The target is a RICIN domain-containing protein from Actinoallomurus.

Target sequence: MRIRISSTAGAFVLLSSVGVVTATATGASAQTVGPHRIVQDATGRCLDGNKAGKVYSRPCNGGNYQKWKLTSHKMDRIRTAWYVKNVATGRCLDSNKAGNVYTLPCNGGNYQYWLPTLPANWLDWATNLYLDGNAKGAVYTHTKNQGRYQIWYLK

Starting binder: DLFDSFDEEDQGAFYIALHIILGEDTEGAKELKKLVRRFVRMRENGASDEELQKIFEKMLEAYRKIKA

A model of the two together, with the target as the first chain:
Amino acid sequence: MRIRISSTAGAFVLLSSVGVVTATATGASAQTVGPHRIVQDATGRCLDGNKAGKVYSRPCNGGNYQKWKLTSHKMDRIRTAWYVKNVATGRCLDSNKAGNVYTLPCNGGNYQYWLPTLPANWLDWATNLYLDGNAKGAVYTHTKNQGRYQIWYLK
Amino acid sequence: DLFDSFDEEDQGAFYIALHIILGEDTEGAKELKKLVRRFVRMRENGASDEELQKIFEKMLEAYRKIKA
């Protein structure tokens, strides 16, 4: 038996006063959330990306290099993943099988789709690895470990 | 997987909302966080789908109180 979430419960506060949604989808409307900071539970540091496409975590500074807009994409009947686009650069969060994390121009590829999972994890659709980082500010993907370094809140 | 059975219209918004709420310091967010942690532990320990559904319904109830 499938578990259903009622849309009438306001789970769809898309309206959640987030930015304008530009729907270019051929089958379903994409949704946009943000801008948000992406904050690691273990360290309180913010996900950060520069013009060169390097990604790391830094003390939160309120700047647009630490702000991200998320745009939805239905991956199958049940699951929705998200582009994670840097506000300052317009580049999308990306990864590879080696676990490197960086930004590239948004390209529609599965390495740029991030699936939110419990408890506030981010799974790369192409690799099945989770967004992760250490106390020194390195950011990468890794196999799931249930640790606070893999927990990233939207704030 | 149990979360794969959600109605497709609701899952994306719900999981994003959880990523926002679980980082908040409100009493409602703390209660929801406890339920999410319990769900995750039960899932990792091989709890049945029926047991997981019961805790998930408590999570939805806690979530609705926050959004009410």

All structures and changes in binding described here are computed predictions, and none has been checked by measurement.

Round 1 gives the binder tyrosine in place of Leu2, glycine in place of Ser5, isoleucine in place of Gln11 and threonine in place of Phe14. It underperforms the starting design in silico. On helix 1, Phe14 rested against the target's Ile5, whereas the smaller threonine meets target Phe12 in a shifted pose. Tyr2 finds target Arg2, but binder Glu8 stops packing against target Lys74. The starting design remains the current lead.

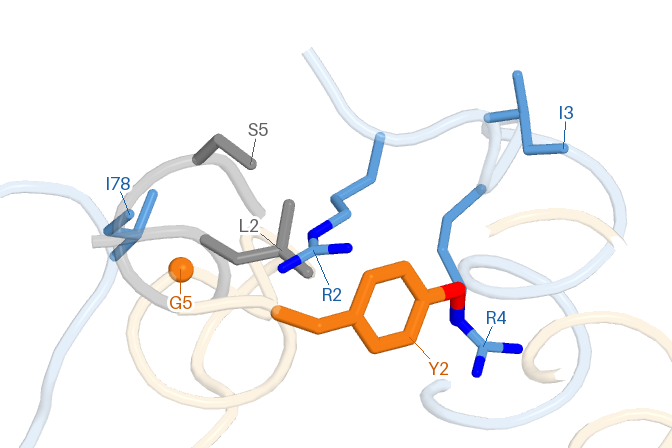
Tyrosine in place of Leu2 and glycine in place of Ser5 near target Arg2 and Ile3, with old side chains gray, new ones orange and target residues blue. Here and below, any dashes link polar atoms that lie close in one sampled model; the text counts only contacts that most of the models share.

Round 2 tries leucine in place of Phe6, methionine in place of Gln11, valine in place of Tyr15 and serine in place of Arg64. Predicted affinity is essentially unchanged, and none is kept. The binder's loop position 6 lets go of target Ile3, while Met11 picks up target Val13 and Leu14. Val15 covers target Pro116 and Thr117 as tyrosine did, suggesting that this spot needs no ring.

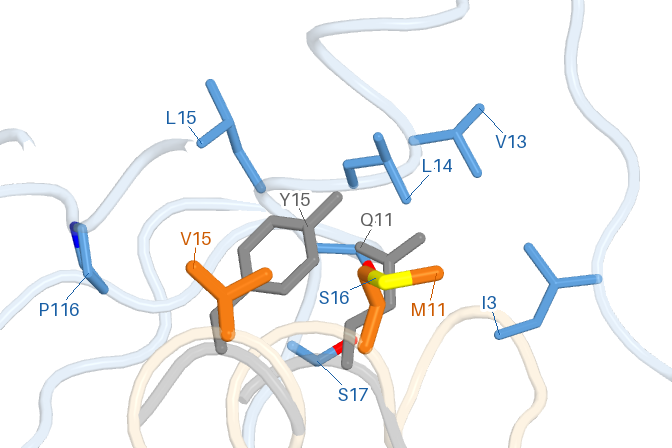
Methionine in place of Gln11 and valine in place of Tyr15 near target Val13, Leu14 and Pro116, with the old binder overlaid on the new pose.

Round 3 makes one substitution, tryptophan in place of Leu22, and it is expected to enhance affinity. From helix 1, leucine reached only the target's Tyr153. Tryptophan keeps that contact and spreads across target Pro119, Ala120 and Ile151. Its broad, flat ring probably buries more of this nonpolar patch, outweighing contacts lost elsewhere as the binder resettles. This design becomes the current lead.

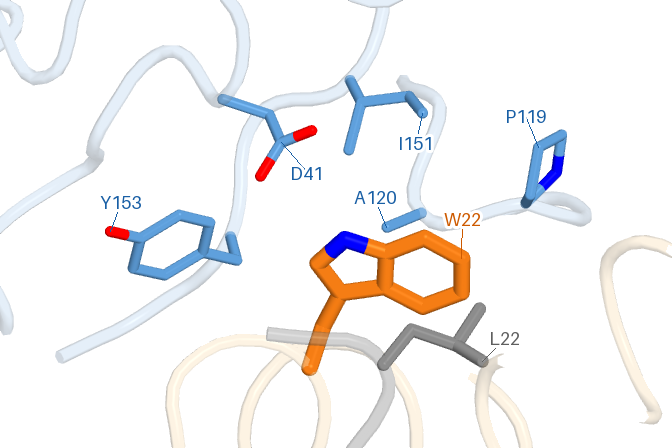
Tryptophan in place of Leu22 among target Pro119, Ala120, Ile151 and Tyr153.

In round 4, the binder takes leucine in place of Phe6, methionine in place of Glu8, isoleucine in place of Phe14 and phenylalanine in place of Leu52. The set is expected to reduce affinity sharply and is dropped. Glu8, in a binder loop, formed a salt bridge with target Arg77 and leaned on target Ile78. Uncharged methionine cannot form that bridge and only grazes Ile78. This may contribute, though the other substitutions could share the cost, even with Leu6 now meeting target Ile3.

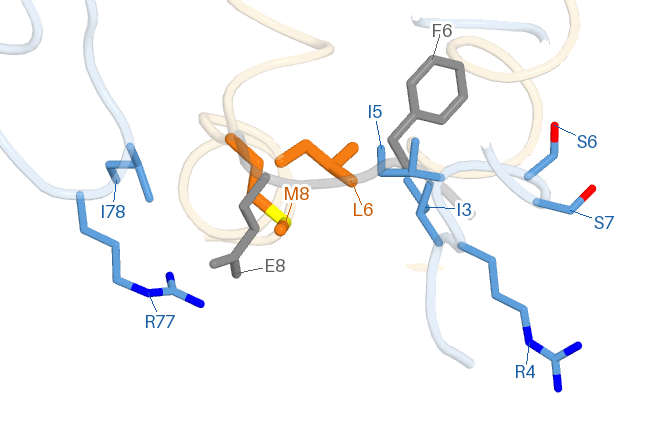
Methionine in place of Glu8 and leucine in place of Phe6 near target Ile3, Arg77 and Ile78.

Round 5 combines valine in place of Tyr15, methionine in place of His19, tyrosine in place of Arg37 and aspartate in place of Glu44. The result outperforms the current lead in silico and replaces it, with all four carried forward. On helix 1, Met19 gives up histidine's hydrogen bond to the backbone of target Asn121 but packs against that residue and Tyr153, retaining target Pro116, Ala120, Trp122 and Leu154. A flexible, nonpolar chain plausibly suits these surroundings.

On helix 2, Arg37 paired with target Asp41 but also sat near the like-charged target Arg148. Tyr37 lies against target Pro119 instead, and Asp41 now hydrogen-bonds to binder Trp22. Binder Asp44 bonds to target Gln146. No single substitution can take the credit, and the gain comes despite binder Glu8 losing its salt bridge.

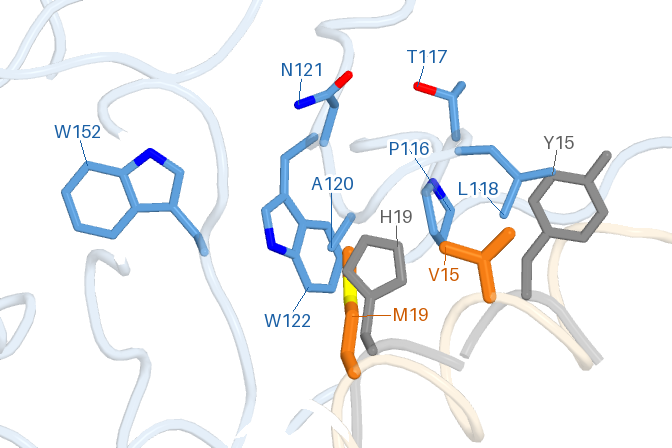
Methionine in place of His19 and valine in place of Tyr15 beside target Pro116, Leu118, Asn121 and Trp122.

Round 6 brings tyrosine in place of Asp10, methionine in place of Leu18, tryptophan in place of Gly23 and tyrosine in place of Val36. It underperforms badly in silico and is discarded. The complex cannot be modelled with confidence, so the new contacts are unknown. Binder Val36 sat against target Pro119, where a large ring might not fit.

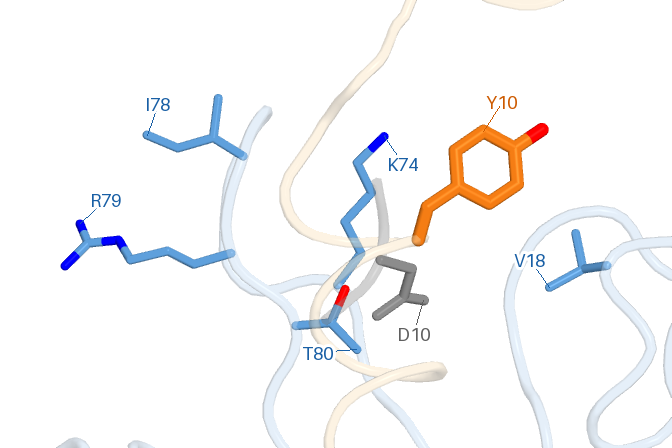
Tyrosine in place of Asp10, shown with target Lys74, Ile78 and Arg79.

For round 7, the substitutions are tyrosine in place of Ser5, leucine in place of Glu9, glutamine in place of Ile20 and methionine in place of Val40. They perform on a par with the current lead in silico, so it stays. Gln20 still rests on target Leu154, and Met40 preserves valine's contacts with target Leu118 and Pro119. The hydrogen bonds from binder Trp22 and Asp44 disappear, hinting that neither is essential.

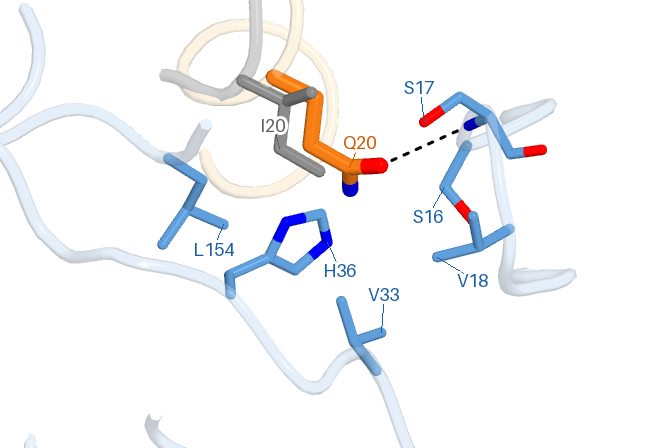
Glutamine in place of Ile20 near target His36 and Leu154, with the old binder overlaid on the new pose.

Round 8 uses tyrosine in place of Ser5, threonine in place of Leu18, phenylalanine in place of Ile20 and leucine in place of Asp44. Expected affinity holds steady, and the current lead stands. Phe20 extends beyond target Leu154 to Val33 and His36, and Leu44 packs against target Gln146 in lieu of bonding to it. Meanwhile, binder Met19 slips off target Asn121 and Tyr153, so gains and losses may cancel.

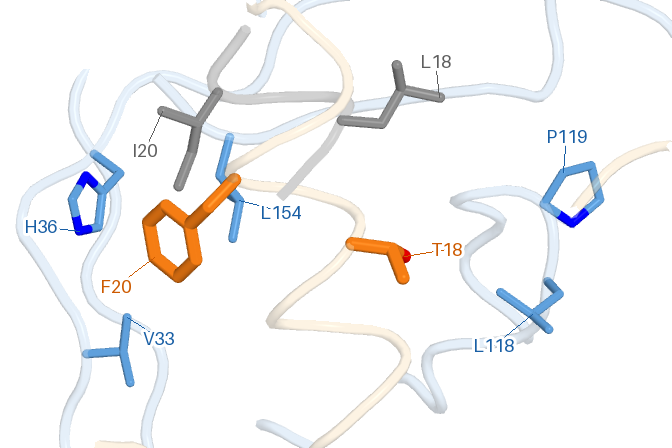
Phenylalanine in place of Ile20 and threonine in place of Leu18 near target Val33, His36, Leu118 and Leu154.

Round 9 has threonine in place of Val15, glutamate in place of Ile20, arginine in place of Val40 and methionine in place of Arg43. Together they are expected to reduce affinity and are set aside. Thr15 hydrogen-bonds to the backbone of target Leu118, and Glu20 to target His36. However, binder positions 15, 40 and 59 all stop packing against Leu118, and the new bonds may not repay that loss. Removing Arg43 takes a positive charge away from target Lys144, but Arg40 puts one back.

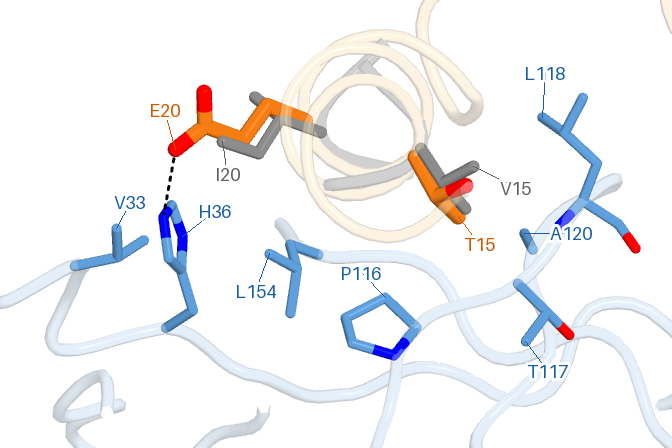
Threonine in place of Val15 and glutamate in place of Ile20 near target His36, Leu118 and Leu154, with the old binder overlaid on the new pose.

With glutamate in place of Phe6, phenylalanine in place of Asp10, valine in place of Met19 and valine in place of Phe39, round 10 underperforms by a wide margin in silico. It yields no reliable model of the complex and goes no further. Valine is probably too short to fill Met19's site beside target Trp122, or to reach target Leu118 as Phe39 did.

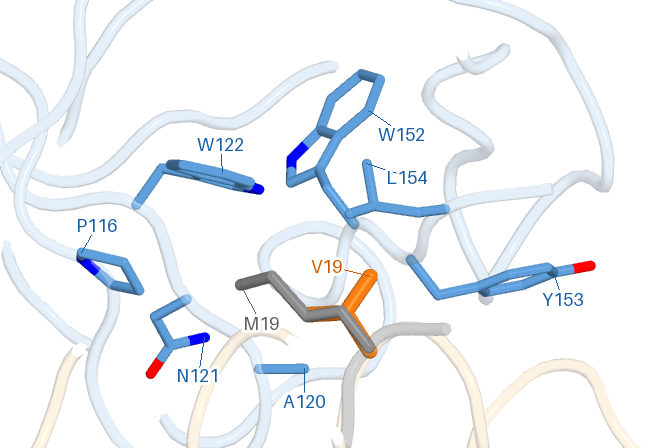
Valine in place of Met19 near target Pro116, Trp122 and Leu154, with the variant overlaid on the current lead's pose.

Round 11 introduces serine in place of Glu9, methionine in place of Val15, isoleucine in place of Val40 and glutamine in place of Arg43. Little change in affinity is expected, and the current lead is retained. Met15 holds target Pro116, Thr117 and Leu118 and adds target Phe12, while Ile40 stays on Leu118 and Pro119. Both preserve the nonpolar cover there. Gln43 removes the like charge near target Lys144 without evident benefit.

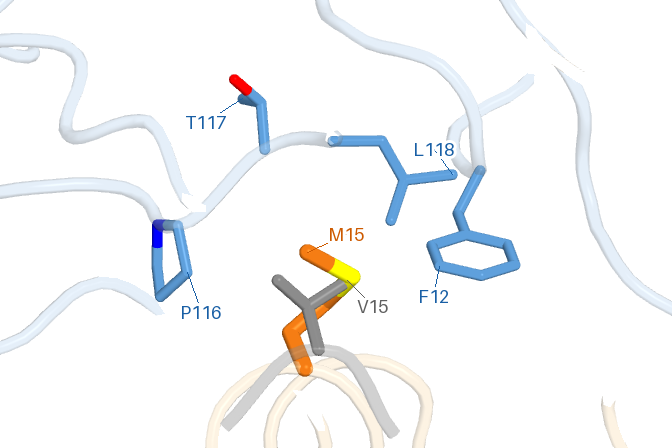
Methionine in place of Val15 beside target Phe12, Pro116, Thr117 and Leu118, with the old binder overlaid on the new pose.

Round 12 tests asparagine in place of Asp10, valine in place of Leu18, lysine in place of Ile20 and tryptophan in place of Gly23. In silico it roughly matches the current lead and is not adopted. Lys20 lies along target His36 and Leu154. Trp23, in the loop after helix 1, settles on target Tyr153 and Lys155, while binder Met19 loses Tyr153. Since Trp23 is accommodated here, it is unlikely to explain round 6 by itself.

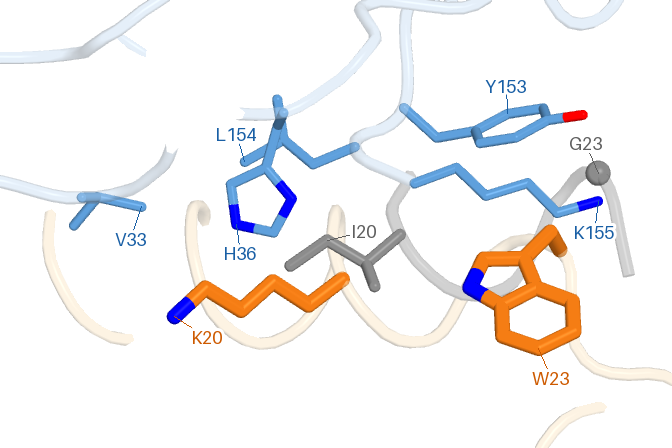
Lysine in place of Ile20 and tryptophan in place of Gly23 near target His36, Tyr153, Leu154 and Lys155.

Round 13 puts phenylalanine in place of Val36, tryptophan in place of Phe39, asparagine in place of Asp44 and tyrosine in place of Met59. This is expected to reduce affinity greatly, and it is not kept. No trustworthy binding arrangement emerges. Binder positions 36, 39 and 59 all bordered target Leu118 or Pro119, so enlarging them together may crowd that loop or disturb the binder's own helices.

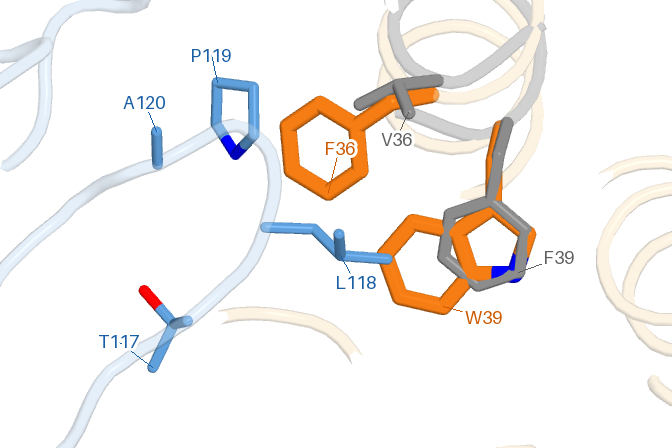
Phenylalanine in place of Val36 and tryptophan in place of Phe39 near target Leu118 and Pro119, with the variant overlaid on the current lead's pose.

Round 14 carries glutamine in place of Val15, leucine in place of Ile16, methionine in place of Tyr37 and tyrosine in place of Val40. It underperforms heavily in silico, leaving the current lead in place. Gln15 keeps Pro116 but loses target Thr117 and Leu118. Leu16 holds target Val33 and Trp82 but exchanges Pro116 and Trp122 for Leu154. Tyr40 bonds to the backbone of target Leu118 and no longer packs against it. As in round 9, stripping nonpolar cover from Leu118 is a plausible cost.

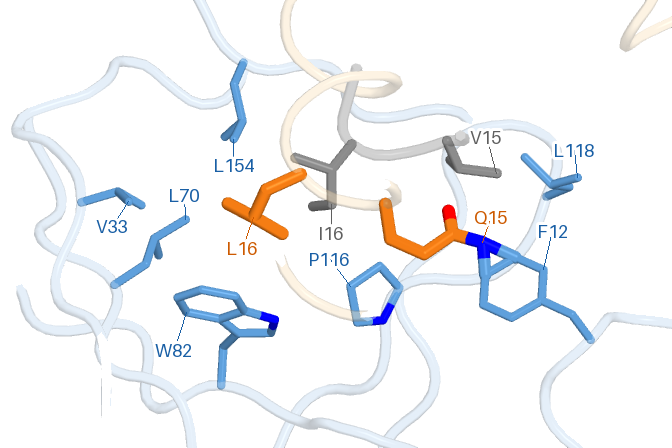
Leucine in place of Ile16 and glutamine in place of Val15 near target Val33, Trp82, Pro116 and Leu118.

In round 15 come tyrosine in place of Ile16, isoleucine in place of Phe39, tryptophan in place of Val40 and glutamate in place of Arg43. They are expected to reduce affinity steeply and are discarded. Tyr16 hydrogen-bonds to target His36 but leaves Trp82, Pro116 and Trp122, perhaps because it is too large for that site. Trp40 reaches toward target Lys144 and Gln146, while binder positions 15, 39 and 40 all lose target Leu118.

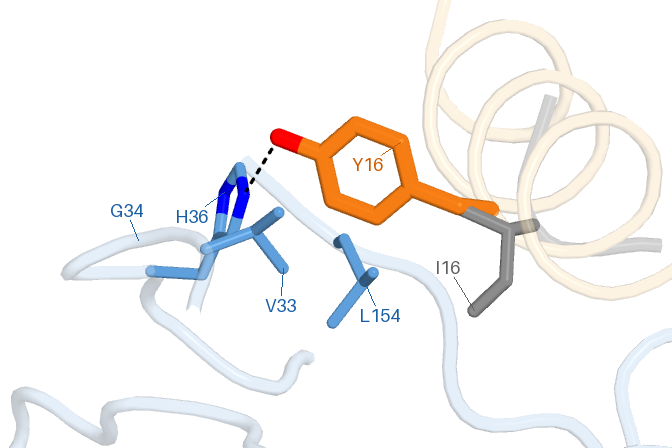
Tyrosine in place of Ile16 near target Val33, His36 and Leu154, with the old binder overlaid on the new pose.

Round 16 substitutes phenylalanine in place of Leu2, valine in place of Ile16, leucine in place of Ile20 and lysine in place of Arg43. The design is level with the current lead in silico and does not displace it. Val16 loses target Trp122 but keeps Val33, Trp82 and Pro116, perhaps because it branches close to the backbone, as isoleucine does. Leu20 adds target His36.

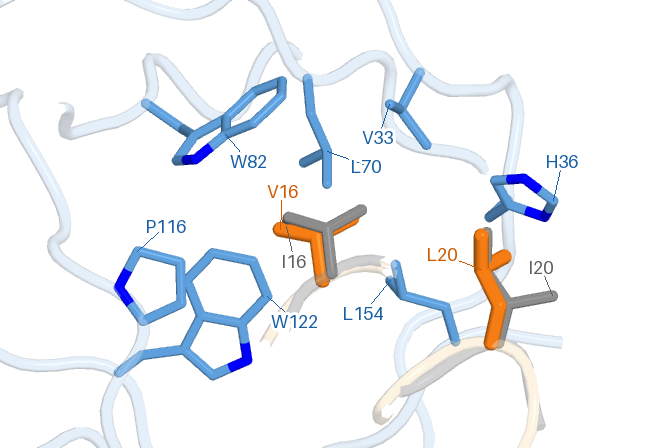
Valine in place of Ile16 and leucine in place of Ile20 near target Val33, His36, Trp82 and Leu154.

Round 17 tries leucine in place of Met19 alone, which is expected to reduce affinity and is not kept. Leucine retains the backbone hydrogen bond to target Leu154 but misses target Asn121 and Tyr153. Rounds 8 and 12 lost those contacts with no net penalty, so they are probably not the whole story. The branched side chain may also seat the binder differently, since binder Val15 and Met59 come off target Leu118.

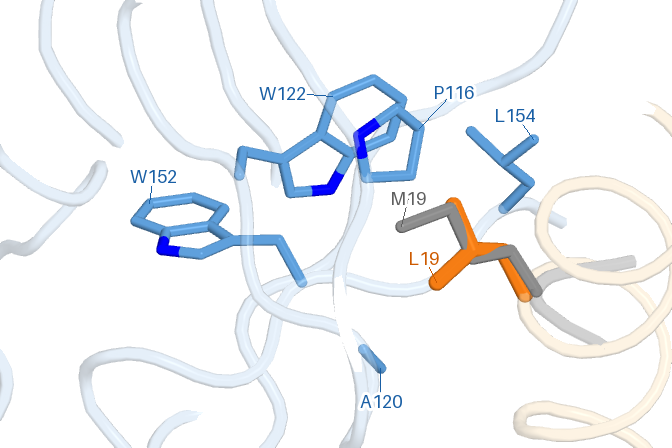
Leucine in place of Met19 among target Pro116, Ala120, Trp122 and Leu154, with the old binder overlaid on the new pose.

The best design overall is the one from round 5. It outperforms the starting binder in silico, has a confidently modelled interface, and carries Val15, Met19, Trp22, Tyr37 and Asp44.

Final binder: DLFDSFDEEDQGAFVIALMIIWGEDTEGAKELKKLVYRFVRMRDNGASDEELQKIFEKMLEAYRKIKA

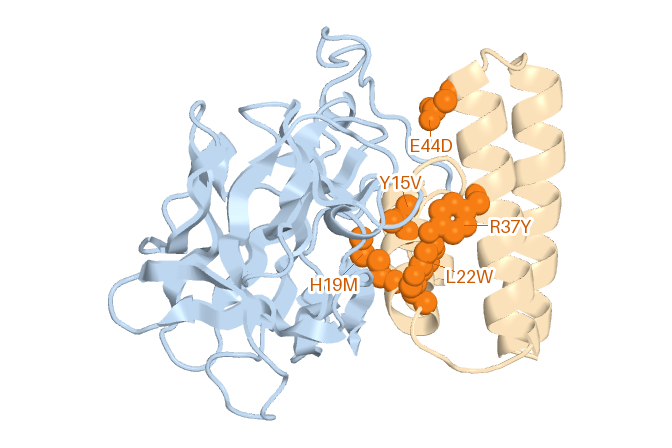
The whole final complex, with the target pale blue, the binder pale orange and side chains that differ from the start as orange spheres.

The predictions favor a largely nonpolar interface built on binder helix 1. The firmest evidence is for tryptophan over leucine at position 22, spanning target Pro119, Ala120, Ile151 and Tyr153, and for methionine over leucine at 19, beside target Trp122 and Leu154. Combined substitutions point to isoleucine or valine at binder position 16, against target Val33, Trp82 and Pro116. They also favor enclosing target Leu118 and Pro119 with valine or methionine at binder position 15, valine at 36, tyrosine at 37, phenylalanine at 39, methionine at 59, and valine, isoleucine or methionine at 40. Binder positions 20, 43 and 44 look more forgiving. The models argue against aromatic bulk at 16, 36 and 40, against shrinking 19 or 39, and against trading nonpolar packing on target Leu118 for hydrogen bonds.